Q: What chemical problem does this site pose for a binder?

A: The target is a nitroreductase family deazaflavin-dependent oxidoreductase from Nocardia. Its site mixes aromatic and aliphatic side chains with charged ones across loops, strands and helices. A binder has to cover greasy surface without leaving polar groups cut off from water and unpaired.

Q: Here is the target: MSGPGAKFLAPVVPFWVVLETTGRHSGQPRRKPLARGITEGTQMLLVSVHGRRADWVRNIEADPRVRLRTGLRWRSGIASVEPLTPQQLERFNDYVRSAASRFAMDGTEQVLVRIDTNSSAR

And the starting nanobody, numbered sequentially along the chain rather than by an antibody scheme: EVQLVESGGGVVQPGGSLRLSCAASGSIGDILAMAWYRQAPGKQRELVALIASGGITVSADSVKGRFTISRVNAKDTVYLQMNSLRPEDTALYYCYMDIFRDDDPYFYWGQGTLVTVSS

What is known about this pair?

A: All structures and binding outcomes here come from computation, and none from experiment. The starting nanobody has no reliably predicted position on the target. Each candidate is compared with the parent, meaning the best design so far.

Q: What does I56L do, in the binder's CDR2?

A: It is predicted to bind about as well as the parent, which stays. The swap moves a branch on a hydrophobic side chain, and neither version is placed firmly enough to read contacts.

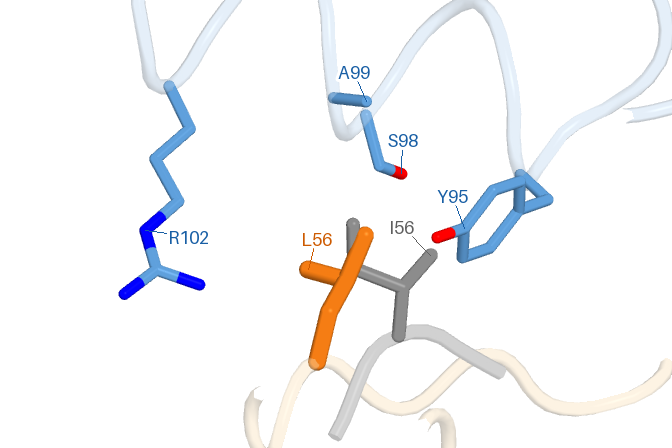
Binder swap I56L, with the old side chain gray, the new one orange, and target Y95, S98, A99 and R102 blue. Only one of the repeated predictions is pictured each time, with dashes for its possible hydrogen bonds; the description keeps to bonds found in a majority of the models.

Q: And F107D, in CDR3?

A: This candidate is predicted to bind worse and is dropped. An aromatic ring becomes a small acid, but with both poses uncertain, no particular contact can be blamed.

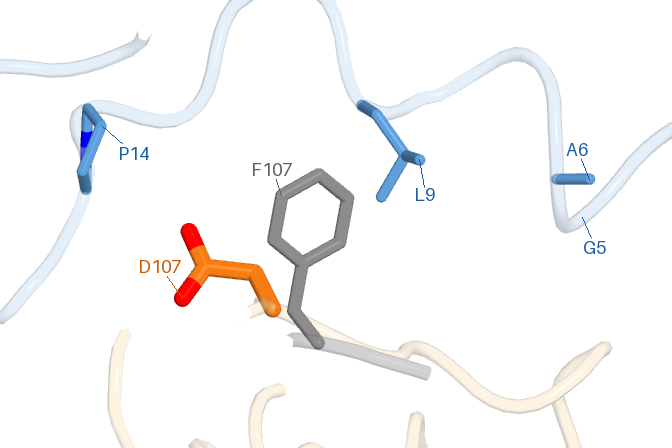
Binder swap F107D with target G5, A6, L9 and P14.

Q: What about L50D, in CDR2?

A: Predicted binding is worse, so leucine stays. A carboxylate costs more to bury than a hydrocarbon, though there is no dependable pose to confirm that explanation.

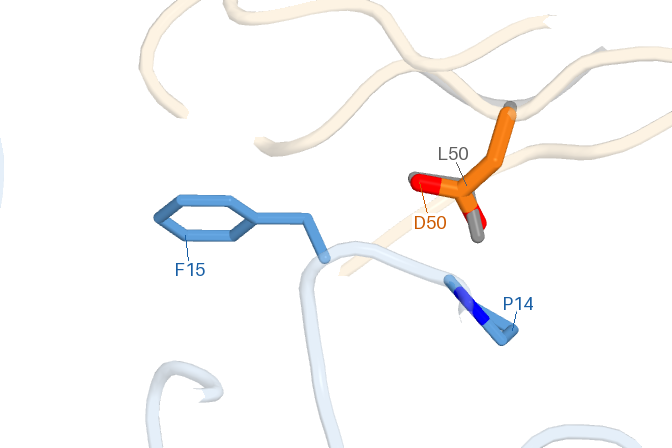
Binder swap L50D with target P14 and F15, the old binder laid onto the new pose.

Q: How does Y106W, in CDR3, fare?

A: The prediction is essentially unchanged, and tyrosine stays. With either aromatic ring, the binder's placement remains unresolved.

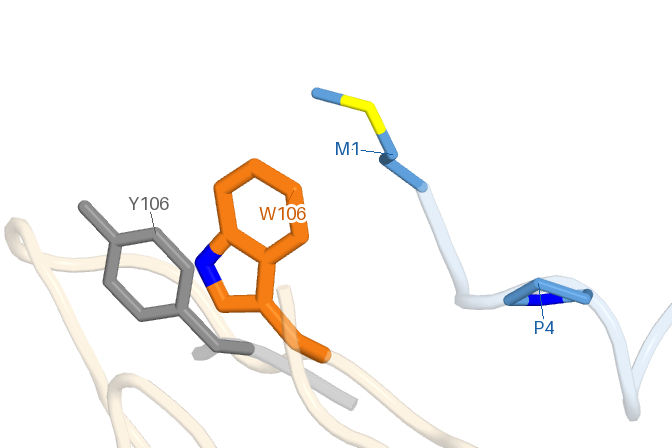
Binder swap Y106W with target M1 and P4.

Q: And G54S, in CDR2?

A: It is predicted to bind better and becomes the parent. A credible pose now emerges, in which binder S54 hydrogen-bonds to target Y95 and makes a backbone hydrogen bond to target R102. Serine adds a hydroxyl and is less flexible than glycine, and either property may help settle the loop against this helical patch.

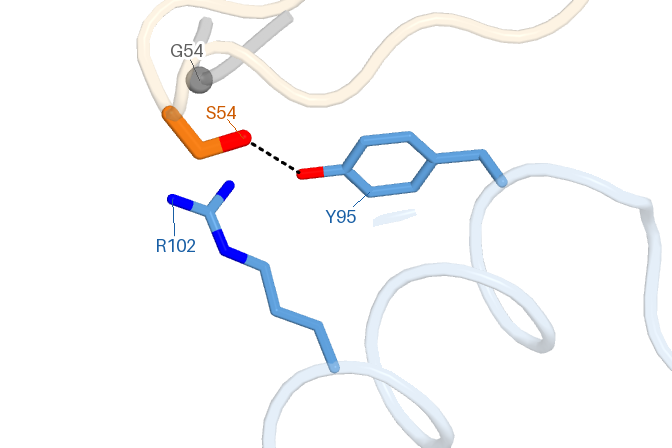
Binder swap G54S with target Y95 and R102.

Q: What comes of V58I, also in CDR2?

A: Predicted binding holds level, so valine stays. Both side chains rest against target D94 and Y95, and the larger isoleucine also reaches F15. The pose shifts: binder Y37 meets target V12, while binder L47 leaves target F15 and binder S54 loses its backbone bond to target R102. The gains and losses may cancel.

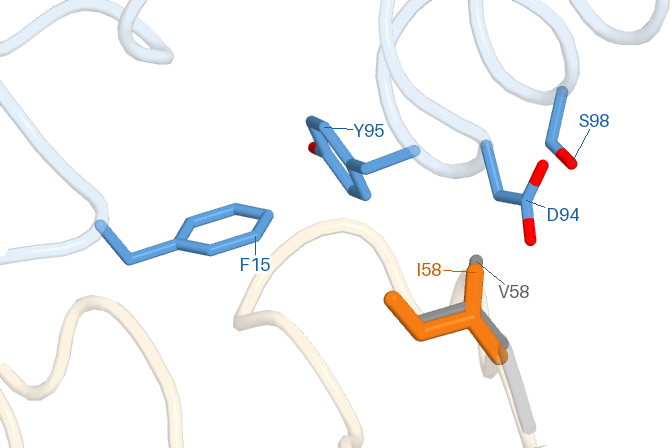
Binder swap V58I with target F15, D94, Y95 and S98.

Q: What does F107H do in CDR3?

A: This candidate is predicted to bind better, making G54S/F107H the parent. Phenylalanine lies against target P14, whereas histidine keeps no lasting contact. The pose moves, separating binder L47 from target F15 and binder P105 from target R69. These are all losses, so the contacts do not explain the improvement.

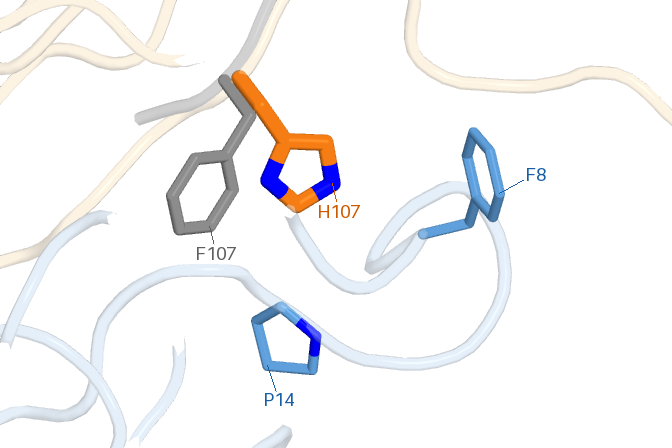
Binder swap F107H with target F8 and P14.

Q: And D98E, in CDR3?

A: It is predicted to bind far better, and the parent becomes G54S/D98E/F107H. Aspartate touches and hydrogen-bonds to target W16. Glutamate, one methylene longer, lies along target P14 and F15 and hydrogen-bonds to the backbone of F15 and W16. The charge is the same, so reach is the likely advantage: the carboxylate can meet backbone NH groups while the carbon chain covers nonpolar surface.

The pose also adjusts. Binder L47 and Y96 settle on target F15, and binder D103 gains a backbone hydrogen bond to target R31, although binder K64 loses its salt bridge with target D94.

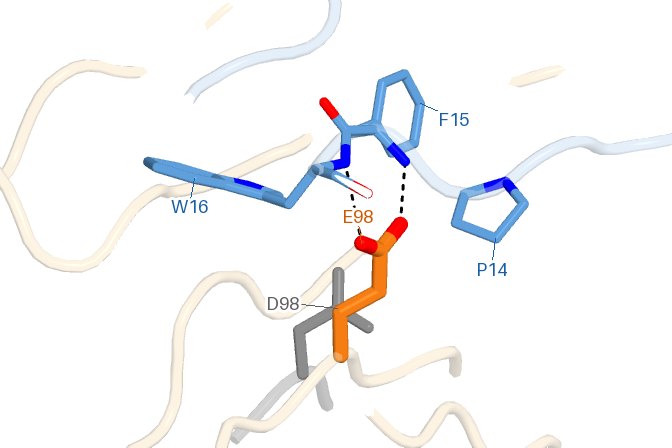
Binder swap D98E with target P14, F15 and W16.

Q: How does V58N fare in CDR2?

A: Predicted binding is far worse, and valine stays. Asparagine still touches target D94 and Y95 and adds a hydrogen bond to target S98. Elsewhere, binder A35 meets target F15, binder L50 meets target Y95, and binder S54 makes a backbone bond to target R102. Those gains do not account for the result. Since isoleucine is tolerated here, one inference is that stripping water from an amide costs more than its new bond repays.

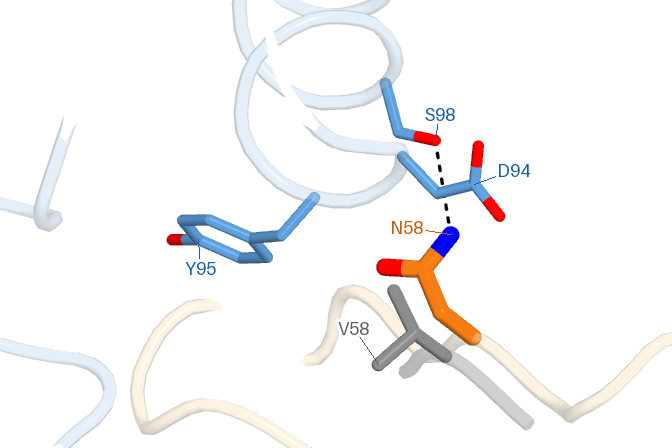
Binder swap V58N with target D94, Y95 and S98.

Q: What about D103E, in CDR3?

A: It is predicted to bind neither better nor worse, and is not kept. The backbone hydrogen bond to target R31 persists, while packing against that arginine is lost. A backbone bond plausibly depends little on side-chain length.

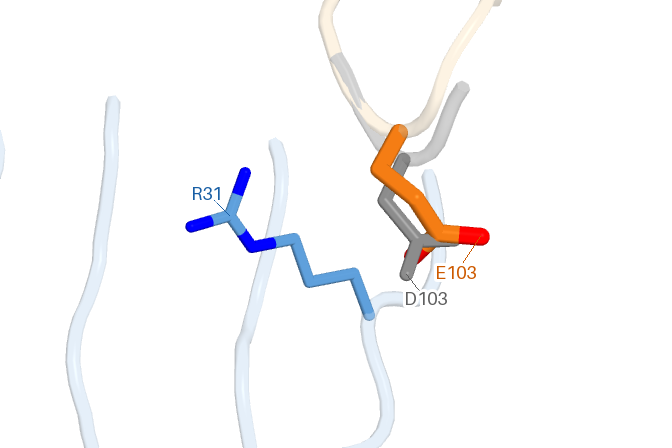
Binder swap D103E with target R31.

Q: And L32K, in CDR1?

A: This candidate is predicted to bind far worse and is set aside. Leucine nestles against target W16 and P33, whereas with lysine the binder has no trustworthy pose. Those rings probably suit a branched hydrocarbon better than a long, charged side chain.

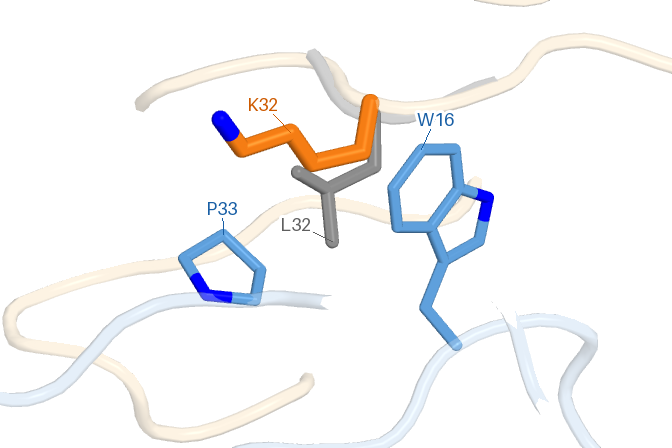
Binder swap L32K with target W16 and P33, the variant laid onto the parent's pose.

Q: What does F100G do in CDR3?

A: Far worse binding is predicted, so the parent stands. Phenylalanine covers target V18, R31 and P33 on the strands, and with glycine the placement becomes uncertain. Removing the ring likely leaves that surface bare and may also loosen the loop.

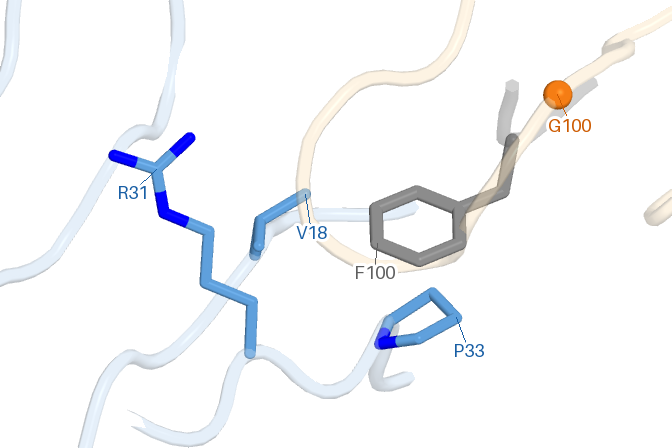
Binder swap F100G with target V18, R31 and P33, the variant laid onto the parent's pose.

Q: And F100D?

A: It too is predicted to bind far worse and is dropped. An acid could in principle pair with target R31, but no reliable pose emerges. Charge apparently cannot replace the ring's broad nonpolar contact.

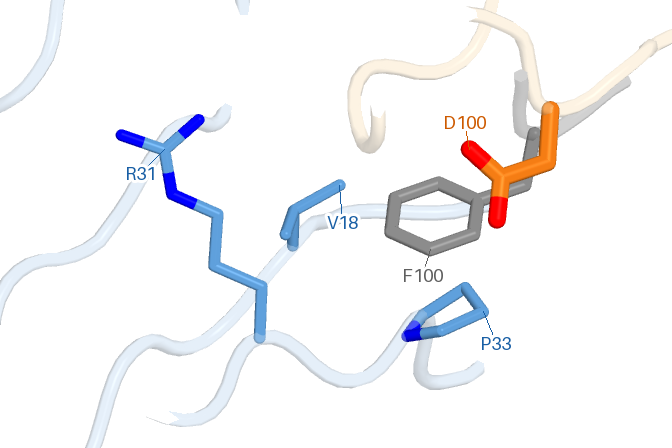
Binder swap F100D with target V18, R31 and P33, the variant overlaid on the parent's pose.

Q: What about F100N?

A: Again predicted binding is far worse, with no settled pose, and phenylalanine stays. Asparagine is neutral, so charge alone cannot explain the losses here. Glycine, aspartate and asparagine all lack a large hydrophobic face, which is the likeliest common cause.

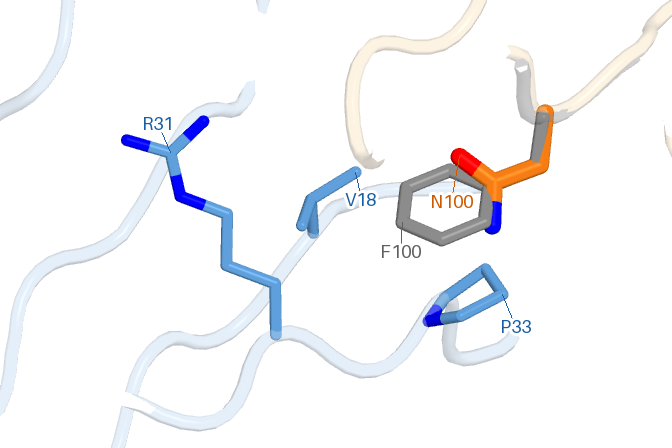
Binder swap F100N with target V18, R31 and P33, the variant overlaid on the parent's pose.

Q: How does A33G, in CDR1, fare?

A: It is predicted to bind much like the parent, which is retained. Alanine and glycine both only graze target W16, so the methyl group seems to contribute little. Binder L50 gains contact with target W16, while binder Y96 leaves target F15.

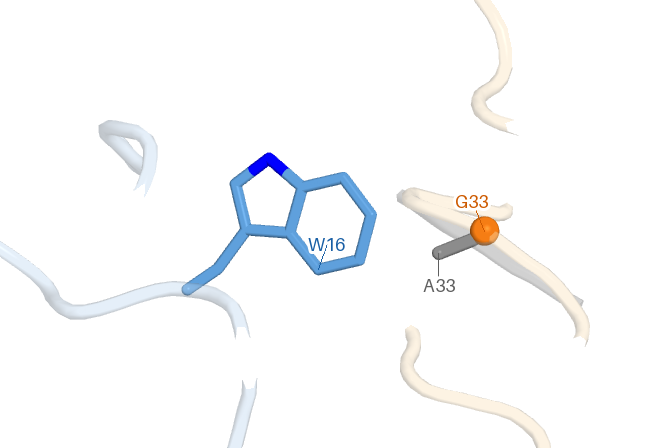
Binder swap A33G with target W16.

Q: And H107L, in CDR3?

A: The prediction barely moves, and histidine stays. In this parent, histidine just brushes target P14, whereas leucine sits against target M1 and P14. The added contact brings no evident benefit, suggesting that packing here contributes little.

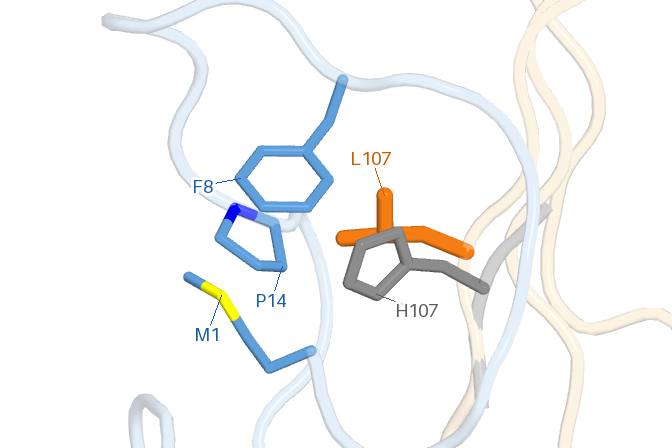
Binder swap H107L with target M1, F8 and P14.

Q: Which design comes out best overall?

A: G54S/D98E/F107H, which is predicted to bind far better than the start and has a confidently modelled interface. Its sequence is: EVQLVESGGGVVQPGGSLRLSCAASGSIGDILAMAWYRQAPGKQRELVALIASSGITVSADSVKGRFTISRVNAKDTVYLQMNSLRPEDTALYYCYMEIFRDDDPYHYWGQGTLVTVSS

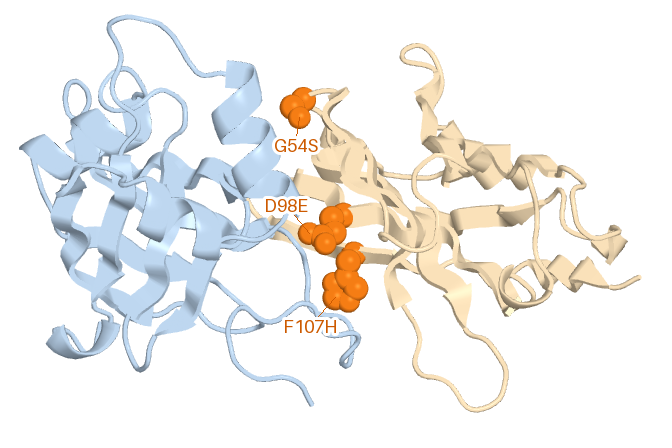
The whole final complex, with the target pale blue, the binder pale orange, and the side chains of G54S/D98E/F107H as orange spheres.

Q: So what does this target want from a binder?

A: The predictions favor hydrophobic cover with well-placed hydrogen bonds. Along target P14 to W16, they favor glutamate at binder position 98, long enough to reach the backbone. Around it, the nonpolar surfaces of binder Y37, L47, L50, Y96 and W109 together cover target V12 and F15.

On the strands, they favor binder L32 against target W16 and P33, and the large ring of binder F100 over target V18, R31 and P33. Nearby, binder D104 forms salt bridges with target R31 and R69, though no swap tests their worth.

On the helical patch, they favor binder S54 hydrogen-bonding to target Y95, with valine or isoleucine at binder position 58. Binder I56 supplies further packing there. Away from these main contacts, histidine is favored over phenylalanine at binder position 107, and leucine does about as well as histidine.

The swaps to avoid in the binder are lysine at 32, asparagine at 58, small or polar residues at 100 and, judging from the uncertain starting complex, aspartate at 50 or 107. An extra contact or hydrogen bond does not by itself mean better predicted binding.